# Editing a minibinder against a 7TM-DISM receptor protein

The target is a 7TM-DISM receptor extracellular domain-containing protein from Bacteroidota.

Target sequence: MAKLLLYTLILFSATVQAQSYDKWEIYQNRKEVSSFNNKKETSDERRVLLLNRFLEGPGFFVIEFQPAAEQAEWIRTIAFYDSTDKPIREYNNTLFLQIHNSEIAGIMEGRQKVRVYSWAVPKDPALAATVRVRRLLLCTLYTR

Starting minibinder: SLLEELLEKLREELLFELMQEYVNESSRETRYSLEDLKFLAKKIFRRAFPAAFPSDEAFDAFWDRFIARRRAQ

Computed backbone of the complex, before any changes:
Amino acid sequence: MAKLLLYTLILFSATVQAQSYDKWEIYQNRKEVSSFNNKKETSDERRVLLLNRFLEGPGFFVIEFQPAAEQAEWIRTIAFYDSTDKPIREYNNTLFLQIHNSEIAGIMEGRQKVRVYSWAVPKDPALAATVRVRRLLLCTLYTR
Amino acid sequence: SLLEELLEKLREELLFELMQEYVNESSRETRYSLEDLKFLAKKIFRRAFPAAFPSDEAFDAFWDRFIARRRAQ
Repeated sequence: MAKLLLYTLILFSATVQAQSYDKWEIYQNRKEVSSFNNKKETSDERRVLLLNRFLEGPGFFVIEFQPAAEQAEWIRTIAFYDSTDKPIREYNNTLFLQIHNSEIAGIMEGRQKVRVYSWAVPKDPALAATVRVRRLLLCTLYTR
Repeated sequence: SLLEELLEKLREELLFELMQEYVNESSRETRYSLEDLKFLAKKIFRRAFPAAFPSDEAFDAFWDRFIARRRAQ
């Protein structure tokens, strides 16, 4: 991992074009089950149905964040919360969450719904202490 | 230019090494299908190396070369 990251930094310097708005995409296996962007203010609950039979086999659950602006100075967390607003699992410092179906099945086990949030804090601790963190609801996961 | 050709060849070889490492690590506990691996690798590698993979088509071509190289071994 460290060797791969070092090679990447040494060999590459191309300019990346930023898109005009943040975009979130959510997949179960290779199927996009939700996507949205922040062009519109909306409070709609993005409901995602996870079929238990698909969670029993090999595969993955993916949440991808495509930021409109550079994220180098931010630490982004994606987190799963139960119906009583208590954390079940948090994934720090990621713009691309890939977890095995067995892990998402464990998150959903014994629960009818799970809320998925994301937030970001500055990497600089002095700035982080002054920032009010606001959770963005990405989706609400249900099983059947 | 000769320098540009050398840098491109080095980039290709490094990308092959990185992809091989990714596939090995991803397959340690789970047997993903080739389609699943391609899907995941495309999202990861296009994000990590946007100039090498400016489009889905660029990644798809690289993936085909990677698979062909693995089968020749």

All structures and binding outcomes here come from computation rather than measurement.

## Round 1: L40Y+K43Y+A48G

In the binder's second helix, Leu40 rests on target Phe60 and Gln98, while Ala48 grazes target Thr8. Lys43 forms salt bridges with target Glu25 and Glu64, hydrogen-bonds to Tyr27 and touches Phe96.

The variant is predicted to bind far less strongly than the starting design, which remains the incumbent. No reliable pose emerges. Two bulky tyrosines may crowd the interface, and glycine may weaken the helix.

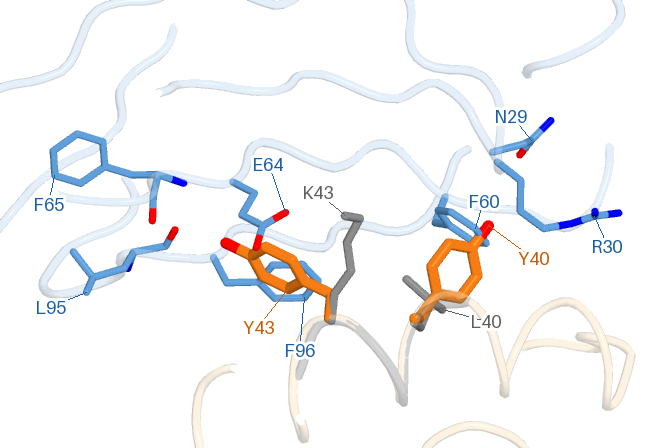
K43Y and L40Y overlaid on the earlier pose, with old side chains gray, new ones orange, and target residues including Phe60, Glu64 and Phe96 blue. Here and below, any dashes link polar atoms that lie close in one sampled model; the text follows the consensus of the predictions, so the two can differ.

## Round 2: R31D+E35D

Binder Arg31 sits in a loop without a lasting target contact. Glu35, in the second helix, lies against target Arg30.

As a result of R31D+E35D, predicted affinity increases, and this becomes the incumbent. The pose shifts: Asp31 touches target Pro58 and hydrogen-bonds to target His100, which binder Thr30 leaves. Asp35 still meets Arg30. The new hydrogen bond is a plausible contributor, though neither edit is tested alone.

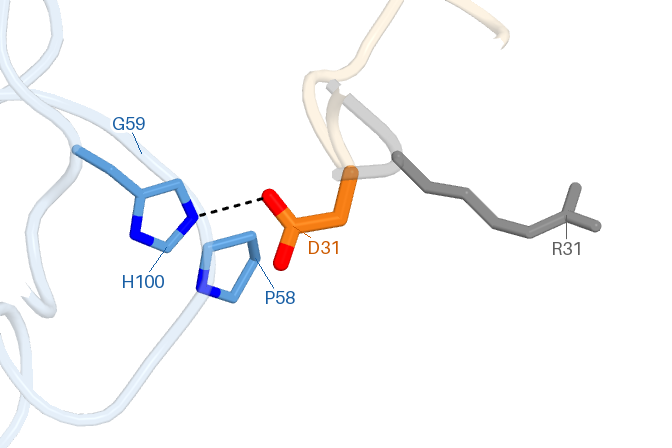
R31D beside target Pro58, Gly59 and His100.

## Round 3: L40F+K43H

These edits replace binder Leu40, on target Phe60 and Gln98, and Lys43, the partner of target Glu25 and Glu64.

In the prediction, the pair seems to hurt binding badly, so the incumbent stays. Phe40 additionally reaches target Val62 and Phe96, and His43 trades the salt bridges for a hydrogen bond to Glu64. The binder moves, and its loop loses some packing against target Pro58, Gly59 and His100. The larger residue at 40 may push the loop out of place.

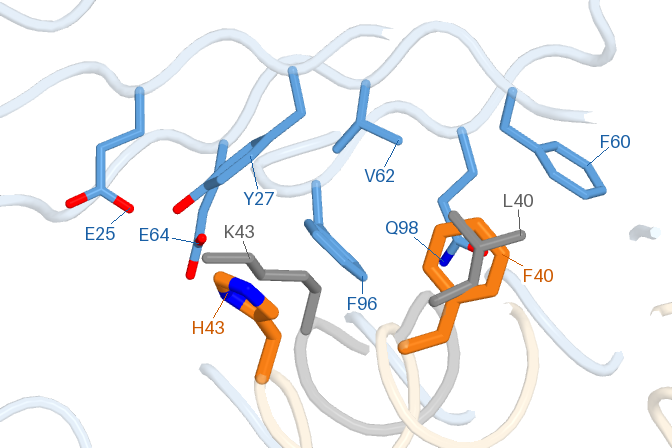
K43H and L40F with target Glu25, Phe60, Val62, Glu64 and Phe96.

## Round 4: F39M+P50V

Phe39, in the binder's second helix, nestles among target Tyr27, Arg30 and Phe60. Binder loop residue Pro50 has no regular partner.

The computed verdict on F39M+P50V is a large loss, and both are dropped. The variant cannot be placed with confidence. Flexible methionine may be a poor substitute for a flat ring among these side chains, although removing proline could also alter the loop.

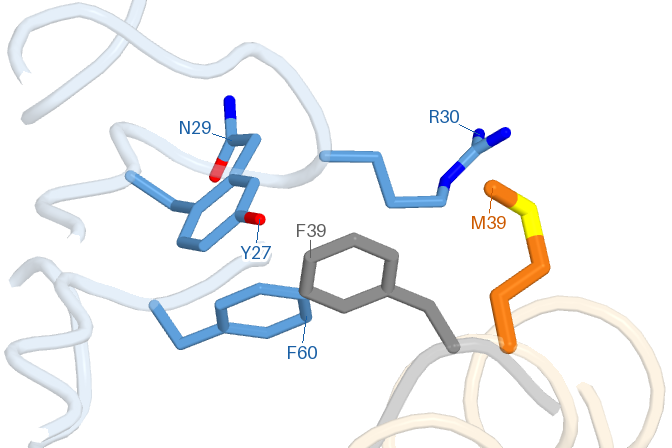
F39M overlaid on the earlier pose, near target Tyr27, Arg30 and Phe60.

## Round 5: L18F+L40T+F49W

Binder Leu18, in the first helix, brushes target Leu6. Leu40 contacts target Phe60 and Gln98, while loop residue Phe49 has no stable contact in the incumbent.

Consider the three together, which tend to worsen predicted binding sharply and are not kept. Thr40 touches target Phe96 and hydrogen-bonds to Gln98, and the new aromatics only skim the target. In the shifted pose, binder Tyr32 and Phe39 lose contacts. Threonine, being short, polar and less suited to helices, may fill leucine's place poorly.

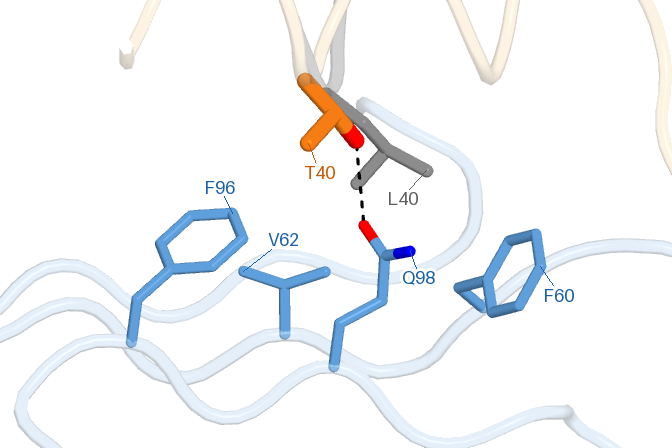
L40T with target Phe60, Val62, Phe96 and Gln98.

## Round 6: E21G+E25F+D31E

Glu21 and Glu25, in the binder's first helix, scarcely reach target Lys3. Asp31 holds target Pro58 and His100.

The modelled consequence for complex formation is a large loss, leaving the incumbent in place. None of the new residues keeps a steady contact, and the pose changes. Glutamate preserves the charge at 31, so its extra length may be the problem, but glycine in the helix could also contribute.

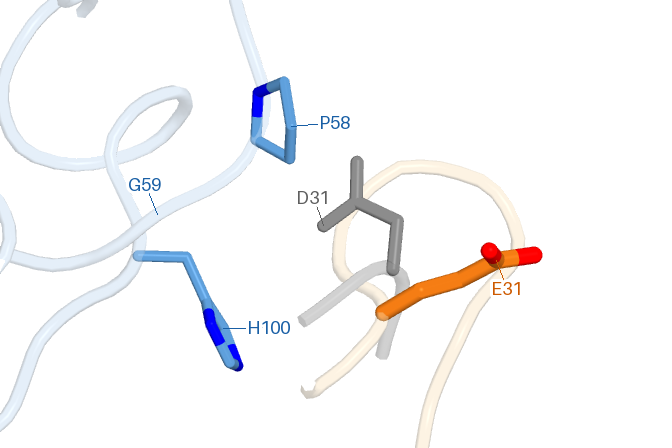
D31E near target Pro58, Gly59 and His100.

## Round 7: E21K+D31A+Y32L

Binder Glu21 grazes target Lys3, and Asp31 hydrogen-bonds to target His100. Its loop neighbor Tyr32 lies across target Gly59, Phe60 and His100.

This variant is expected to bind much less strongly than the incumbent and is set aside. Lys21 has no steady partner, Ala31 just brushes target Pro58, and Leu32 retains only Phe60. Losing both the hydrogen bond and the broad ring probably loosens the loop's hold.

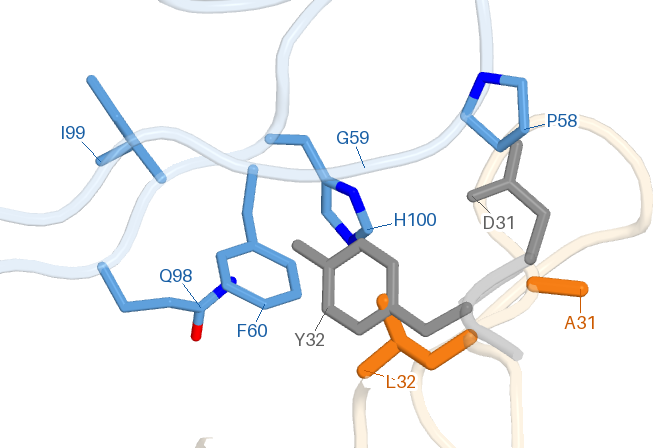
Y32L and D31A with target Pro58, Gly59, Phe60 and His100.

## Round 8: L18M+Y32N

Binder Leu18 has a glancing contact with target Leu6, while Tyr32 covers target Gly59, Phe60 and His100.

With L18M+Y32N, computed affinity decreases steeply, and the incumbent stands. Met18 makes no lasting contact, and Asn32 touches only Phe60. As the binder shifts, its Asp31 leaves target Pro58 and its Phe39 leaves Phe60. Polar asparagine and nonpolar leucine lose the same contacts, suggesting that position 32 needs a large ring.

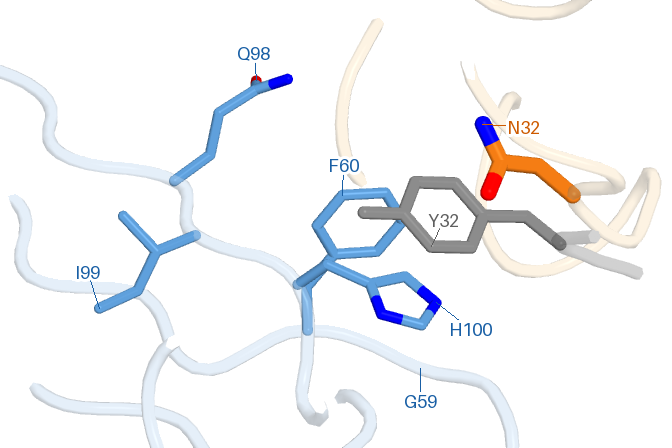
Y32N beside target Gly59, Phe60 and His100.

## Round 9: D35H+D36S+F49M

In the binder's second helix, Asp35 touches target Arg30, while Asp36 forms a salt bridge with it and meets target Phe60. Binder Phe49 has no consistent partner.

These edits seem to hurt modelled binding severely and are discarded. There is no dependable pose to explain why. Removing both acids near the positive Arg30 might matter, but this does not show that either is essential alone.

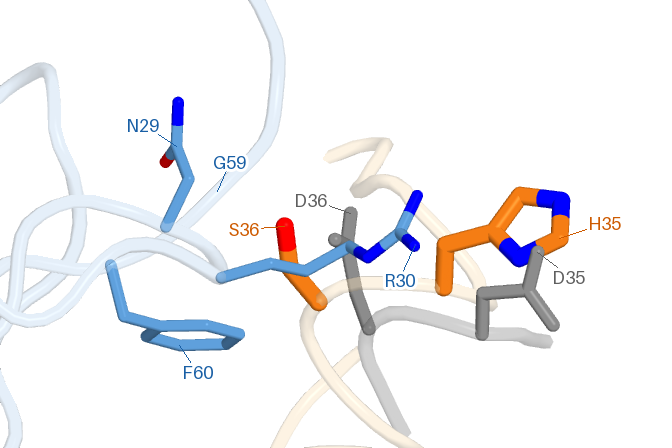
D36S and D35H near target Arg30 and Phe60.

## Round 10: F39E+A51L

Binder Phe39 sits against target Tyr27, Arg30 and Phe60, whereas loop residue Ala51 lacks a steady contact.

The predicted verdict is a heavy loss, with no trustworthy pose, so the incumbent carries on. Although glutamate could in principle pair with Arg30, this partly aromatic patch probably prefers a ring to a buried charge.

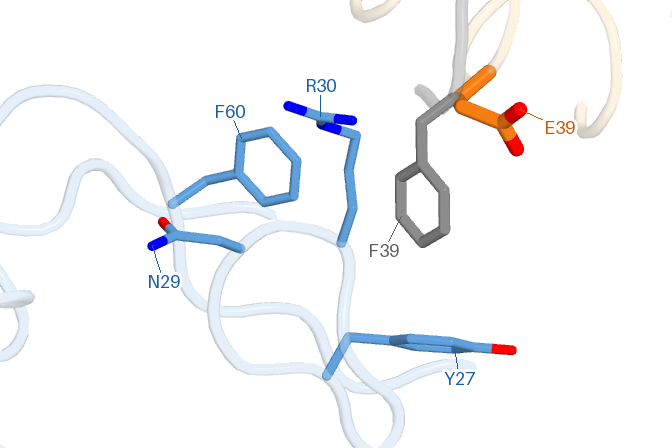
F39E overlaid on the earlier pose, with target Tyr27, Arg30 and Phe60.

## Round 11: L37I+F39W+K43H

All three edits fall in the binder's second helix. Leu37 has no stable contact, Phe39 meets target Tyr27, Arg30 and Phe60, and Lys43 pairs with target Glu25 and Glu64.

Consider this combination, which tends to improve predicted binding and becomes the incumbent. Trp39 keeps the old ring's contacts and adds target Val62. His43 touches only target Phe96, and Ile37 remains uninvolved. Binder Tyr32 gains a hydrogen bond to target Gln98, and Leu40 reaches Phe96.

Broader packing may outweigh the lost salt bridges. Because K43H also appears in round 3, its accompanying edits probably account for the different outcomes.

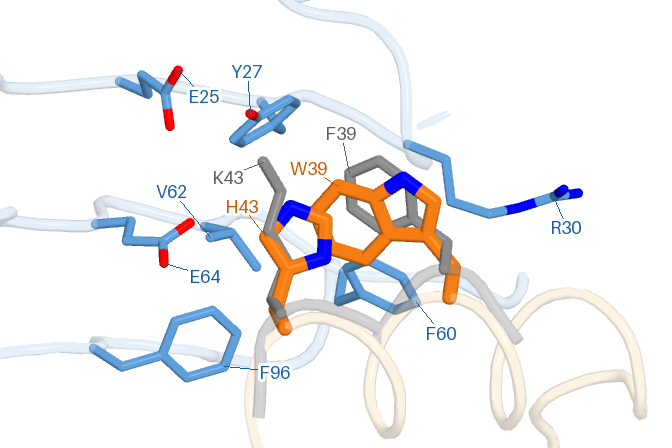
F39W and K43H with target Tyr27, Arg30, Phe60, Val62, Glu64 and Phe96.

## Round 12: L3S+E29K

Leu3 and Glu29 belong to the binder's first helix, and neither engages the target steadily.

The computed consequence for complex formation is essentially no difference, and the incumbent is retained. Ser3 and Lys29 also lack lasting contacts, which likely explains the tolerance.

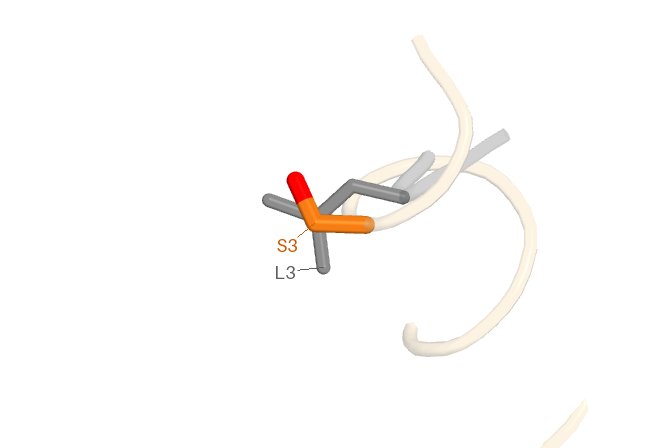
L3S, with no target residue close enough to draw.

## Round 13: L18I+Y32W

In the incumbent, Leu18 rests on target Leu6. Tyr32 contacts target Gly59, Phe60 and His100 and hydrogen-bonds to Gln98.

The variant is predicted to bind about as strongly as the incumbent and is not adopted. The pose shifts, and Ile18 loses Leu6. Trp32 gives up Gln98 but hydrogen-bonds to the target backbone at Pro58 and Gly59, while still covering Phe60 and His100. Another ring with a hydrogen-bond donor appears to be an acceptable exchange.

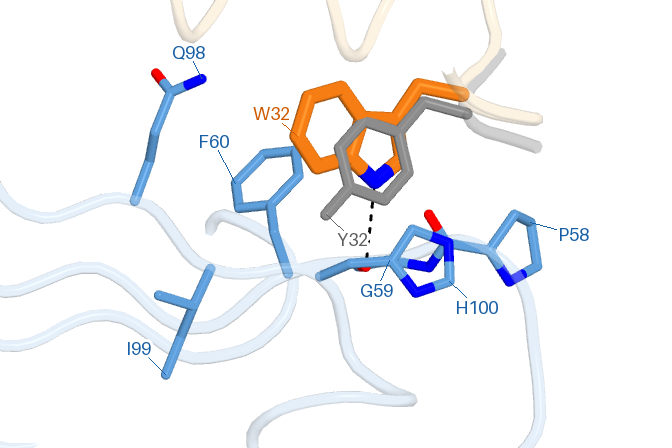
Y32W with target Pro58, Gly59, Phe60, Gln98 and His100.

## Round 14: D36A+I44L

On the binder's second helix, Asp36 forms a salt bridge with target Arg30 and touches Phe60. Ile44 leans on target Phe96.

As a result of D36A+I44L, predicted affinity increases, and both edits join the incumbent. Ala36 packs against Arg30 and Phe60 without the salt bridge, and Leu44 stays on Phe96. The contacts alone do not explain the gain. Both new residues favor helices more than their predecessors, which may steady the binding face.

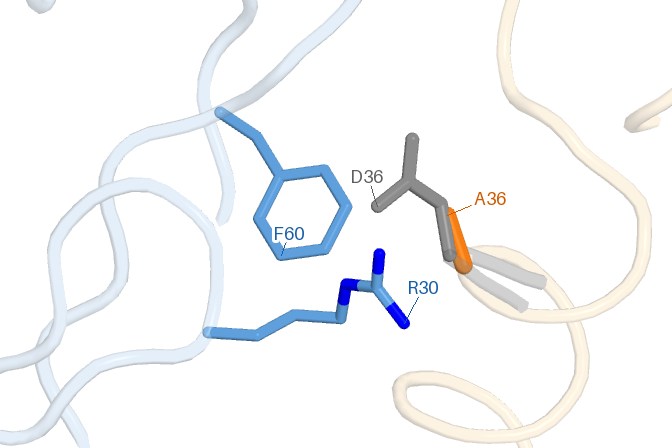
D36A beside target Arg30 and Phe60.

## Round 15: L40E+L44F

Binder Leu40 now lies among target Phe60, Phe96 and Gln98, with Leu44 also on Phe96.

The pair seems to hurt computed binding greatly and is rejected. No convincing pose is found. Burying glutamate between phenylalanines is probably costly, and the larger Phe44 may add crowding.

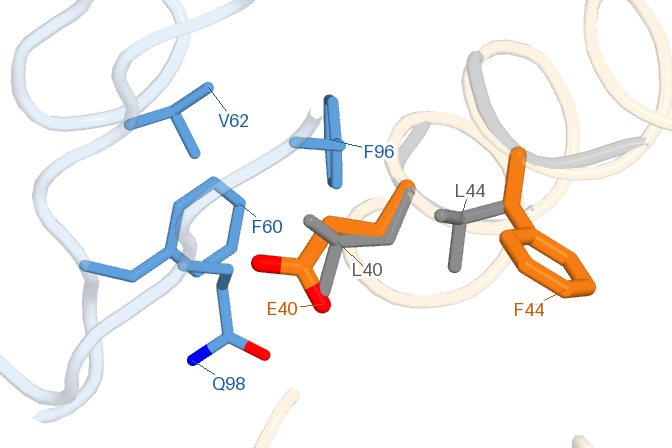
L40E and L44F overlaid on the earlier pose, near target Phe60, Phe96 and Gln98.

## Round 16: A36Y+R47H

Binder Ala36 fits against target Arg30 and Phe60. Farther along the helix, Arg47 makes a salt bridge with target Glu64 and a hydrogen bond to the backbone of target Phe65.

The modelled verdict is a large loss, without a reliable pose, and the incumbent holds. Tyrosine may be too big for alanine's space, while histidine lacks arginine's reach and dependable charge. Either could be responsible.

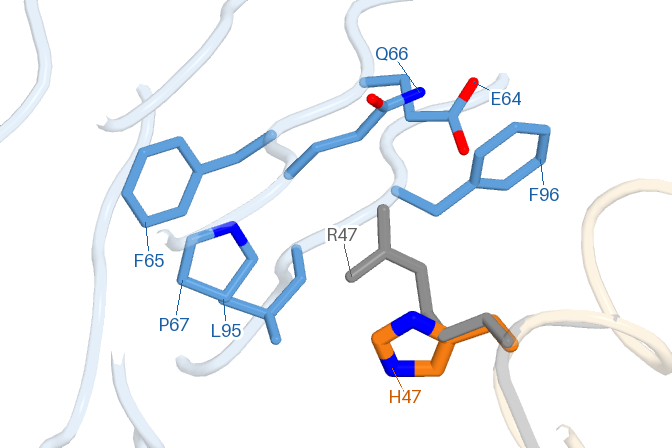
R47H overlaid on the earlier pose, with target Glu64, Phe65 and Gln66.

## Round 17: D31Q+Y32F+L40F

Binder Asp31 and Tyr32 hydrogen-bond to target His100 and Gln98, respectively. Leu40 touches target Phe60, Phe96 and Gln98.

Consider these edits, which tend to worsen predicted binding greatly and are not carried forward. Gln31 only grazes His100, Phe32 lacks the hydroxyl to bond with Gln98, and Phe40 adds target Val62. The pose shifts, making some new contacts but breaking binder Arg47's backbone hydrogen bond. Lost polar contacts and extra bulk at 40 are both plausible causes.

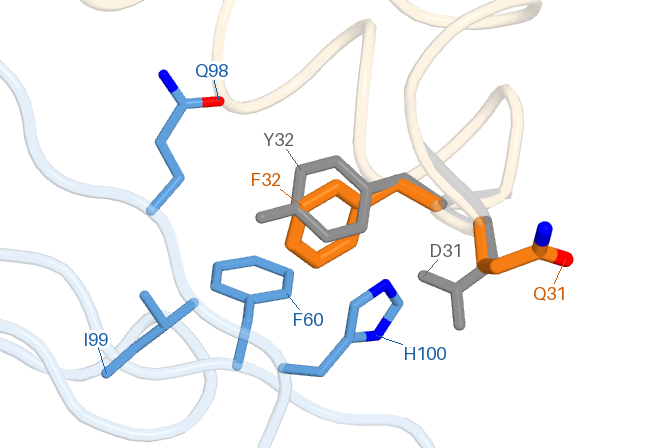
Y32F and D31Q near target Phe60, Gln98 and His100, with the old binder overlaid on the new pose.

## The final design: R31D+E35D+D36A+L37I+F39W+K43H+I44L

The best design comes from round 14 and also carries the edits of rounds 2 and 11. It is predicted to bind far better than the start, with a confidently modelled interface.

Final sequence: SLLEELLEKLREELLFELMQEYVNESSRETDYSLDAIKWLAKHLFRRAFPAAFPSDEAFDAFWDRFIARRRAQ

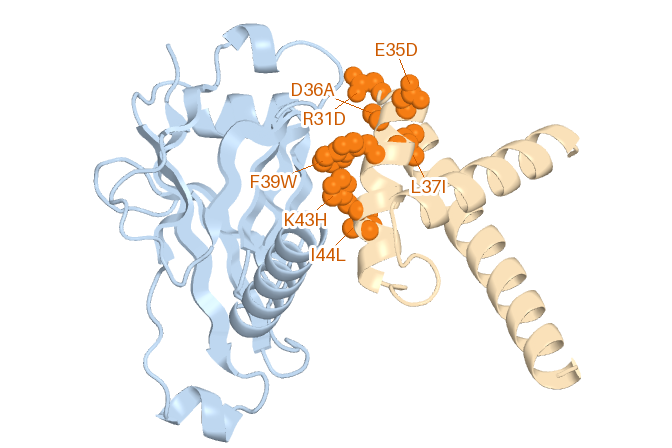
The final complex, with the target pale blue, the binder pale orange, and side chains that differ from the start as orange spheres.

## What this target wants

The predictions favor a largely nonpolar helix face against the target strands bearing Phe60, Val62 and Phe96. On the binder, that means a broad aromatic at 39, leucines at 40 and 44, and a small alanine at 36. His43 is accommodated beside target Phe96, while binder Arg47 supplies a long, positive side chain for target Glu64. In the binder's loop, they favor a short acid at 31 for target His100 and a hydrogen-bonding aromatic at 32, either tyrosine or tryptophan.

Predicted binding suffers in variants with aromatic, polar or charged residues at 40, no ring at 32 or 39, a replacement for Asp31, or tyrosine at 36 together with histidine at 47. The starting salt bridges at 36 and 43, however, appear dispensable in the final setting. Since the edits come in groups, each single-position preference remains an inference.